Biochemist: Which surface of our target, a winged helix DNA-binding protein from Streptosporangiaceae, does this antibody Fv cover?

The target sequence is: MSDDDTRPGDTQPDGTASDRHGPGGTAADRDVPDRHGPELGVPELDPVIHAQARLRVVATLNVLPDGDEMAFNSMKQLLGMTAGNLSVHLTKLEDAGYVRINKTHRGRTPVTFVALTKRGRLAFEEYTKAVRALLDNAGGRP

The starting binder is: VH: QVKLVESGGGVVQPGRSLRLSCEASGFTSFNDASHWVRQAPGKGLEWVAVILLFLGLKYYADSVKGRFTISRDNSKNTVFMQMDSLRAEDTAVYYCHRKDHKRGKYFDYWGQGTLVTVSS VL: DIQMTQSPSTLSASVGDRVTITCRASQFIKNKLAWYQQKPGKAPKLLIYKASKLASGVPSRFSGSGSETHFTLTISSLQPDDVATYYCQERRFLPYTFGQGTKVEIK

The two are predicted to dock like this:
């Protein structure tokens, strides 16, 4: 029996109203500062990347060298996504400037290739730093 | 400094299982991929599988799909390949392979290989 | 899957000779081609990536050329240390397919 590392279908919360509030509230009657763990500012996760399908797309493209591309059909197979689902998410990533989509032909056959932009790669690097910080803090680890 | 070390090879009968390990050291990124590549005695290289280390996404060659399972333990910098229902044609040296592409430079890293022999 | 066809299968040449190995992809792969050298009992070693870029530490007598579907690896002056089997690998479409290899020997 093999453990499947395939991510289960997490429901991603909307990134709306990501409260980029500074440390602490403004309440005059603050609670006792001694807590069961320090309350630290939680890193914000990029809402375009913090969605199950788009995270999988960006992580897949990130393994390629800068400027390299992956065929749409290769991505579809690797991710186990339908063509329509993958296309919708690639469009959202393109709108954010995180991927570049190159529609071309091999003879008369259309072929689509996708690359992670420099902006997209940087955004994913920041996303993974934020995730690591969340996991380290939430797990009670140093 | 950067090193990949495979282990877990051996001699088994058809239909049995083996588990290969690949320990990595000196790598600084977890956003990369780890591959398995095999080589039957006297034959060429054959790509087998990949795991993307961050999310654990996997892809397999058709020749092993359904029988081999690649996995990882990032806390130990180790990639595994569970090989079930082994066949004589799976006899090969199995290499762990990672690439790294930082600062415009391209690096390929290979382990020394581990021999799997499937014979009656 | 992409088929990668190398030729010749075996090549014998003298020290100092110019050696050329070819690799043909069954589909367009742009410049996403790597060349590997493998000596007996050793893991493969990267020589060329992106069809023509020399990997770190590889002697300048090695060069790669080609694009689209036809690629060549050239050794400008064959040395005894170059006795090995050479593989091309496409890196545009998963699975990343290897050629069947070209064994280079010295006469």
């Amino acid at each position: 029996m093999s453990d499947d590392d395939t991510r289960p279908g997490d429901t991603q919360p909307d990134g709306t109203a990501s409260d980029r509030h500074g440390p602490g509230g403004t309440a005059a009657d603050r609670d006792v500062p001694d807590r069961h763990g320090p309350e630290l500012g939680v890193p914000e996760l990029d809402p375009v990347i913090h969605a199950q399908a788009r995270l999988r797309v960006v992580a897949t493209l990130n393994v390629l060298p800068d400027g390299d591309e992956m065929a749409f059909n290769s991505m579809k197979q690797l991710l186990g996504m339908t063509a329509g689902n993958l296309s919708v998410h690639l469009t959202k990533l393109e709108d954010a400037g995180y991927v570049r989509i190159n529609k071309t032909h091999r003879g008369r056959t259309p072929v689509t290739f996708v690359a992670l932009t420099k902006r997209g790669r940087l955004a994913f690097e920041e996303y993974t730093k934020a995730v690591r910080a969340l996991l380290d803090n939430a797990g009670g680890r140093p | 400094q950067v090193k990949l070390v495979e282990s877990g090879g051996g001699v088994v009968q058809p239909g049995r299982s083996l588990r290969l390990s690949c320990e990595a050291s000196g790598f600084t990124s977890f956003n990369d991929a780890s591959h398995w590549v095999r080589q039957a005695p006297g034959k060429g290289l054959e790509w087998v599988a990949v795991i993307l280390l961050f999310l654990g996404l996997k892809y397999y060659a058709d020749s092993v799909k359904g029988r081999f399972t690649i996995s990882r333990d990032n806390s130990k910098n180790t990639v595994f390949m569970q090989m079930d229902s082994l066949r004589a044609e799976d006899t090969a040296v199995y290499y762990c392979h990672r690439k790294d592409h930082k600062r415009g430079k391209y690096f390929d890293y290979w382990g020394q290989g581990t021999l799997v022999t499937v014979s009656s | 899957d992409i088929q990668m066809t190398q030729s010749p299968s075996t090549l014998s040449a003298s020290v100092g000779d110019r050696v050329t190995i070819t690799c043909r992809a069954s589909q367009f792969i742009k410049n996403k081609l790597a060349w590997y050298q493998q000596k007996p009992g050793k893991a493969p070693k990267l020589l060329i990536y992106k069809a023509s870029k020399l990997a770190s530490g590889v002697p300048s007598r090695f060069s790669g050329s080609g694009s689209e579907t036809h690629f060549t690896l050239t050794i400008s002056s064959l040395q005894p240390d170059d006795v090995a089997t050479y593989y091309c690998q496409e890196r545009r479409f998963l699975p990343y397919t290897f050629g069947q290899g070209t064994k280079v020997e010295i006469k």

Structural biologist: It covers a largely helical face including A59, V63 and L78, a loop bearing the acidic D68 and E69, and strand residues such as F113. Target residues have no prefix; H: and L: mark the binder's heavy and light chains, each numbered sequentially. All structures and binding effects here are computed, not measured.

Biochemist: What does H:F30M/H:F54V/H:Y59F do to binding?

Structural biologist: It impairs predicted binding. In the parent sequence, our best so far, H:F30 rests on T128 and R132, H:F54 on F124 and T128, and H:Y59 hydrogen-bonds to Q77. The candidate has no reliable pose. Losing two rings and a hydroxyl plausibly matters, but their effects can't be separated.

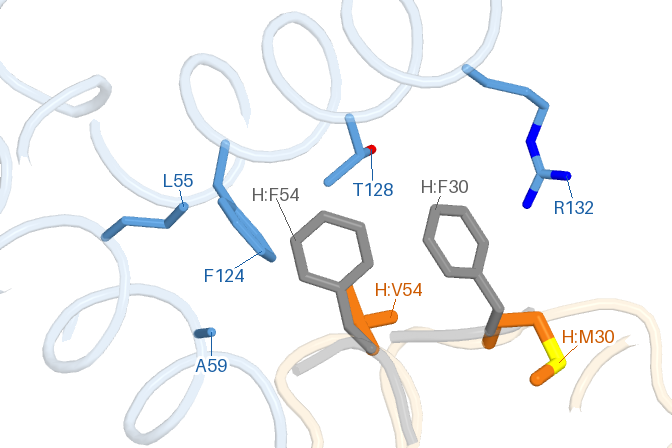
H:F54V and H:F30M are overlaid on the parent pose near F124, T128 and R132, with old side chains gray, new ones orange and target residues blue. Only one of the repeated predictions is pictured each time, with dashes for its possible hydrogen bonds; the text goes by what most predictions agree on, which may be fewer bonds.

Biochemist: Is the H:L55D candidate a weaker or stronger partner?

Structural biologist: Weaker, the prediction suggests. H:L55 lies against the target's L55, R56 and A59. Aspartate can't be placed with confidence, but burying its charge there is probably costly, even beside an arginine.

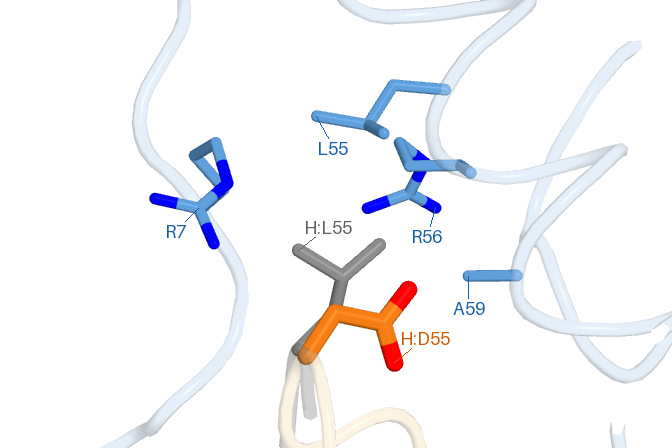
H:L55D is overlaid on the parent pose beside target L55, R56 and A59.

Biochemist: Weaker or stronger with H:L55R?

Structural biologist: Weaker, as modelled, and again the pose is uncertain. Since both charges fare worse than leucine, this patch seems to prefer a nonpolar side chain.

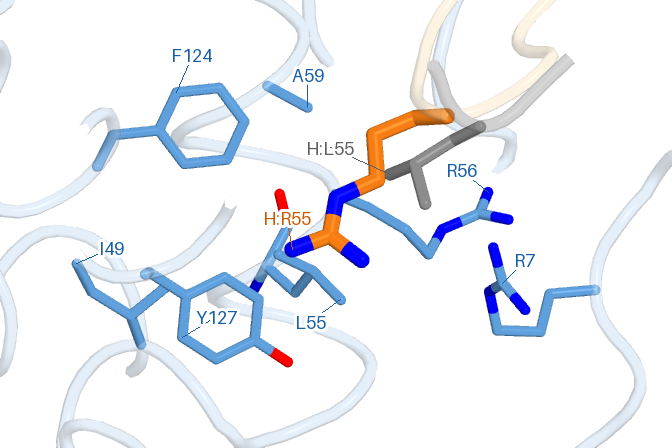
H:L55R is overlaid on the parent pose near target L55, R56, A59 and F124.

Biochemist: Does L:R91T retain, exceed or fall short of the parent's binding?

Structural biologist: It is predicted to exceed it, and joins the parent sequence. Neither residue at this CDR-L3 position holds a steady target contact. The binder shifts, but direct contacts don't explain the gain.

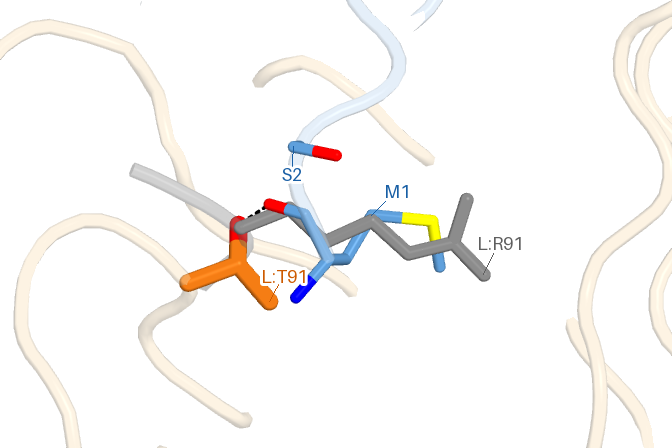
L:R91T is shown with target M1 and S2.

Biochemist: Does H:Y106R damage binding?

Structural biologist: It does; computed binding suffers greatly. In the current parent, this CDR-H3 tyrosine lies against D3. Arginine might seem suited to an aspartate, yet no dependable pose emerges, suggesting that the ring's packing matters more.

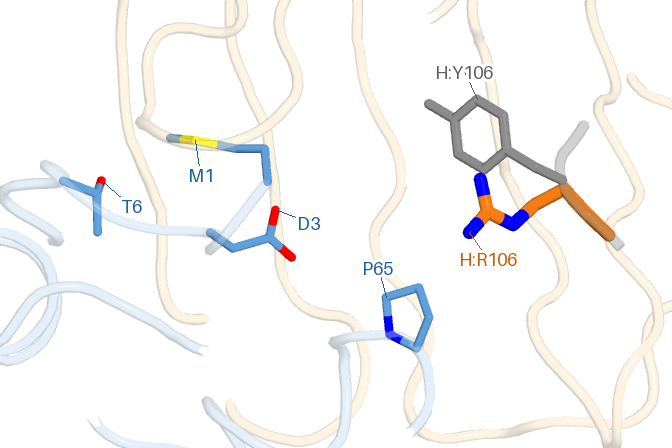
H:Y106R is shown with target D3, T6 and P65.

Biochemist: Explain what H:D32K does.

Structural biologist: It severely impairs predicted binding. The CDR-H1 aspartate only grazes V63, and the lysine's placement is unresolved. So light a contact explains little; the charge reversal may disturb the loop.

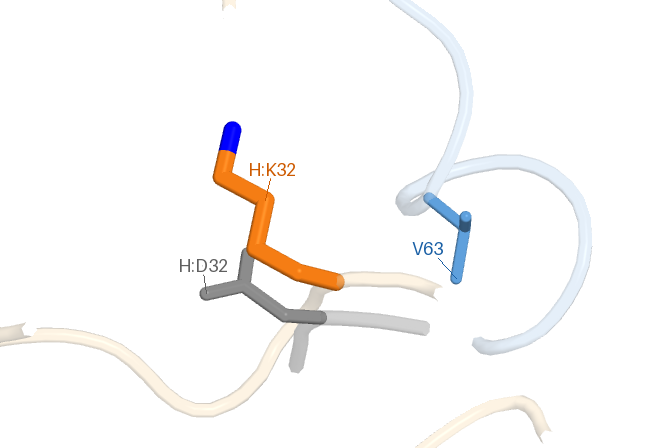
H:D32K is shown beside target V63.

Biochemist: Does H:L57S/L:F28Y/L:L94E make a weaker or stronger partner?

Structural biologist: Much weaker, by prediction. In the parent, H:L57 brushes R56, T60, L78 and L79, L:F28 leans on R106, and L:L94 meets L78. The candidate finds no convincing pose. Glutamate against the nonpolar L78 is a suspect, though no substitution is isolated.

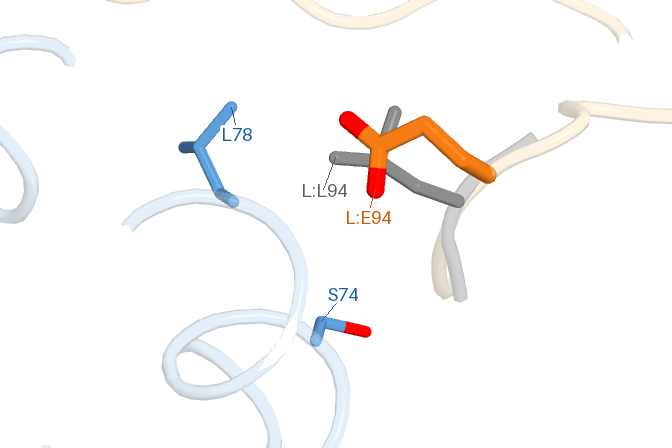
L:L94E is overlaid on the parent pose beside target S74 and L78.

Biochemist: Weaker or stronger: the binder with L:K50A?

Structural biologist: Stronger in the model, so it is carried forward. The CDR-L2 lysine touches D3 and D4 and hydrogen-bonds to the D4 backbone, whereas alanine makes no lasting contact. The pose moves and H:L57 gains packing against L79, so releasing the target's N-terminus may allow better seating elsewhere.

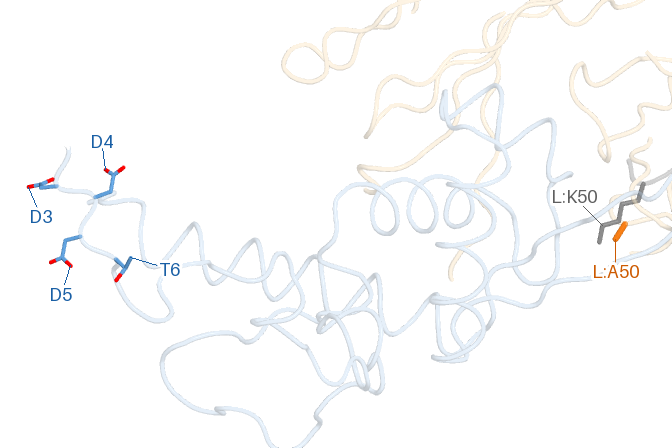
L:K50A is shown with target D3, D4, D5 and T6.

Biochemist: Does H:Y59W match, exceed or fall short of that parent?

Structural biologist: Its predicted binding falls far short. The CDR-H2 tyrosine both packs against Q77 and hydrogen-bonds to it. Tryptophan yields no trustworthy pose, perhaps because it is bulkier and lacks the hydroxyl.

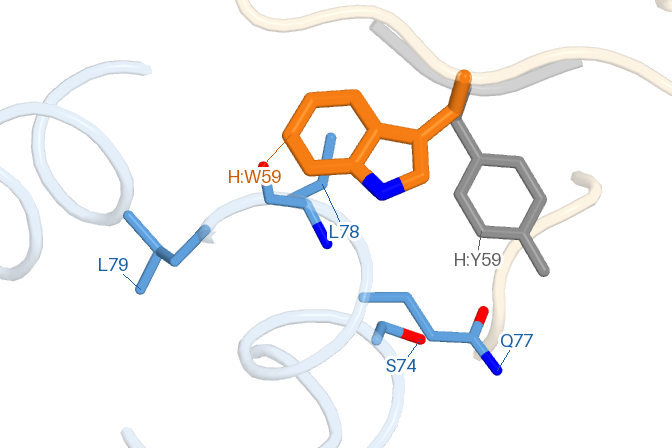
H:Y59W is overlaid on the parent pose near target S74, Q77 and L78.

Biochemist: Assess whether H:L57D/H:Y59W/L:N31R damages binding.

Structural biologist: It does; modelled binding suffers badly, and the pose is unsettled. H:L57 normally contacts L78 and L79, unlikely partners for aspartate, while L:N31 has no steady partner. But H:Y59W, which replaces the tyrosine bonded to Q77, is already harmful alone, so we can't assign blame to the others from this.

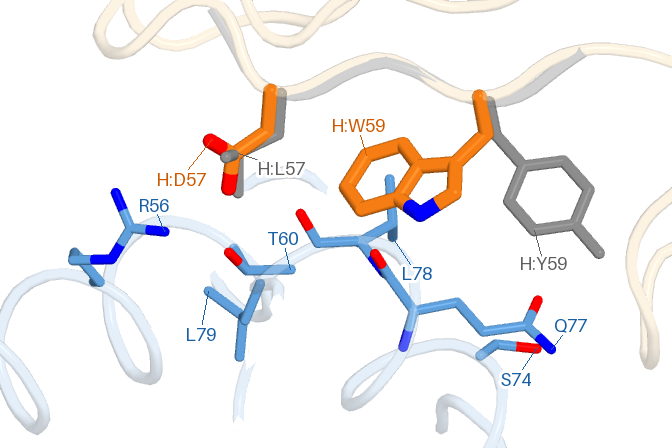
H:L57D and H:Y59W are overlaid on the parent pose near target Q77, L78 and L79.

Biochemist: What does L:N31R do alone?

Structural biologist: It sharply impairs expected binding. This CDR-L1 asparagine has no persistent target contact to lose, and the arginine candidate can't be reliably positioned, so the contacts offer no explanation.

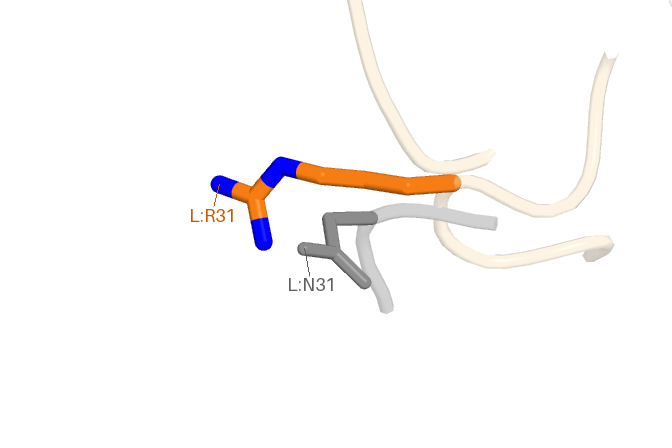
L:N31R is shown with no target residue close enough to draw.

Biochemist: Is the H:R103G candidate a weaker or stronger partner?

Structural biologist: Far weaker, it appears from the prediction. Neither residue steadily engages the target, but H:Y106 loses its packing against P65. Glycine's flexibility may loosen CDR-H3.

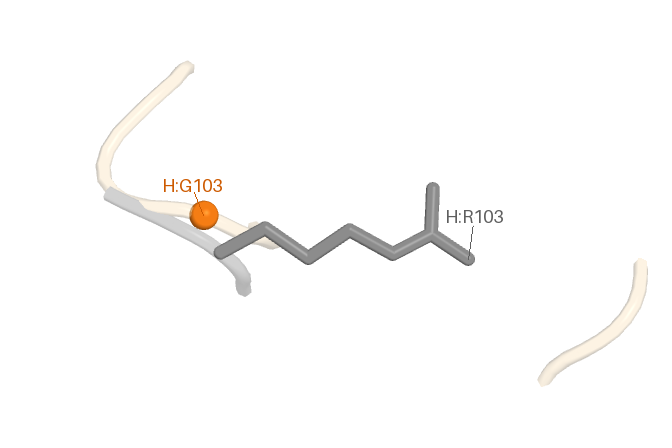
H:R103G is shown with no target residue in drawing range.

Biochemist: Weaker or stronger with L:K32T?

Structural biologist: Much weaker, as computed. Threonine still touches D68 but cannot keep the CDR-L1 lysine's salt bridge to it. H:F30 also loses contact with F124, and H:N31 its hydrogen bond to N62. That charge pair may anchor the wider interface.

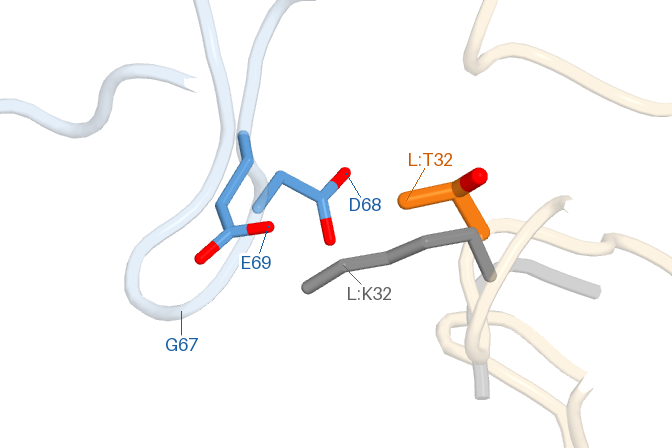
L:K32T is shown beside target G67, D68 and E69.

Biochemist: Does L:L94I retain, exceed or fall short of the parent's binding?

Structural biologist: It is predicted to fall short. Leucine in this CDR-L3 position sits against L78, while isoleucine only skims M70 and S74. Both are hydrophobic, so where the side chain branches seems to matter.

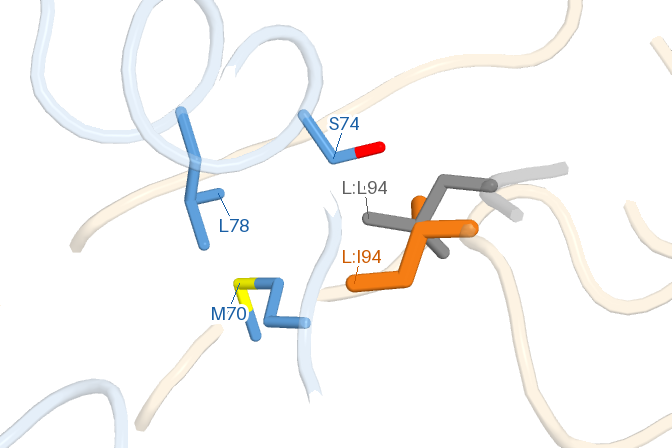
L:L94I is shown with target M70, S74 and L78.

Biochemist: Does H:L52F/L:R92A/L:Y96W damage binding?

Structural biologist: It doesn't; predicted binding improves, and all three enter the parent sequence. H:L52 touches T60 and V63, whereas phenylalanine reaches the nonpolar V63, M70 and L78. L:R92A gives up an E69 salt bridge and F113 packing, but removes a like charge near R106 and gains a backbone hydrogen bond to S74. Neither L:Y96 nor L:W96 makes steady target contact.

As the pose shifts, L:K30 meets F113 and L:K32 pairs with E69, while H:L57 leaves L79. Fuller packing and less repulsion could both help, but no substitution can take sole credit.

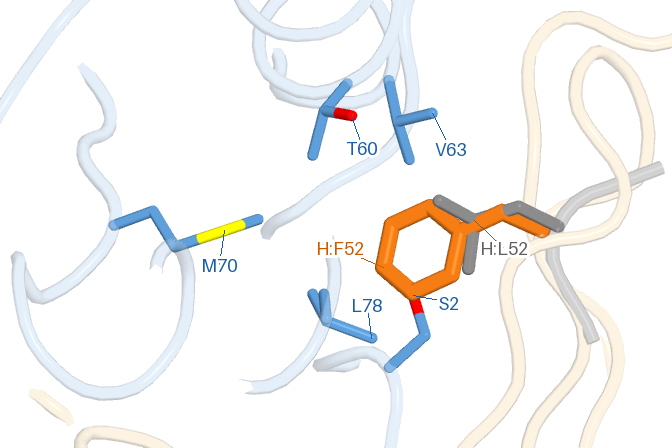
H:L52F is shown near target T60, V63, M70 and L78, with the old binder laid onto the new pose.

Biochemist: Explain what H:K99Y does to binding.

Structural biologist: It enhances modelled binding and is kept. Neither side chain at this CDR-H3 position contacts the target consistently. The binder resettles and H:L57 regains L79, so the benefit is probably indirect.

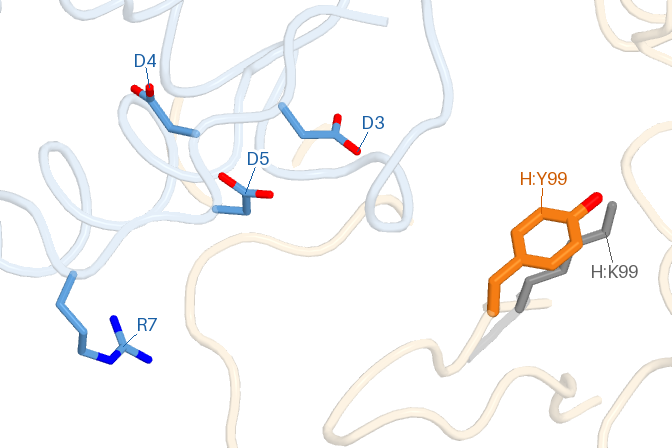
H:K99Y is shown with target D3, D4, D5 and R7.

Biochemist: Which design is best overall?

Structural biologist: The one carrying H:L52F/H:K99Y/L:K50A/L:R91T/L:R92A/L:Y96W. It is predicted to bind far better than the start, with a confidently modelled interface.

Its sequence is: VH: QVKLVESGGGVVQPGRSLRLSCEASGFTSFNDASHWVRQAPGKGLEWVAVIFLFLGLKYYADSVKGRFTISRDNSKNTVFMQMDSLRAEDTAVYYCHRYDHKRGKYFDYWGQGTLVTVSS VL: DIQMTQSPSTLSASVGDRVTITCRASQFIKNKLAWYQQKPGKAPKLLIYAASKLASGVPSRFSGSGSETHFTLTISSLQPDDVATYYCQETAFLPWTFGQGTKVEIK

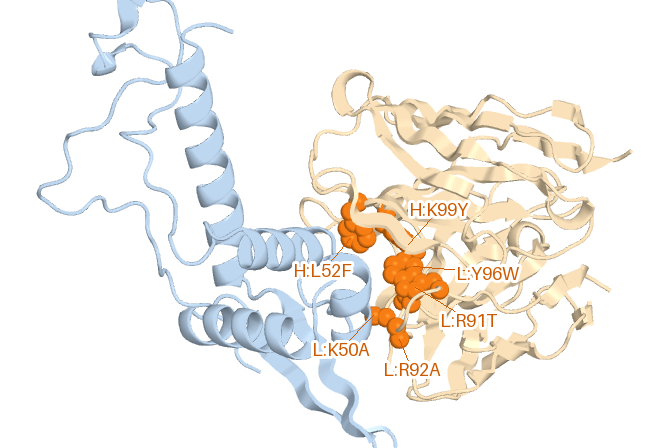
The whole final complex shows the target in pale blue and the binder in pale orange, with side chains that differ from the start as orange spheres.

Biochemist: So what does this target want from a binder?

Structural biologist: The predictions favor nonpolar side chains over the helices: H:F30 against F124 and T128, H:F54 and H:L55 against A59, H:F52 against V63 and L78, and leucines H:L57 and L:L94 around L78. They favor tyrosine at H:Y59 beside Q77 and at H:Y106 beside P65, and lysine at L:K32 for D68 and E69. H:N31 and H:H101 supply hydrogen bonds, L:K30 pairs with E69 and L:F93 covers F113, though no candidate varies those four.

Avoid charge at H:L55, isoleucine at L:L94, tryptophan at H:Y59, and new positive charges at H:D32, H:Y106 or L:N31. Every predicted gain includes removing a lysine or arginine, yet L:K32T and H:R103G are costly, so judge each charge by its surroundings, even where it makes no steady contact with the target.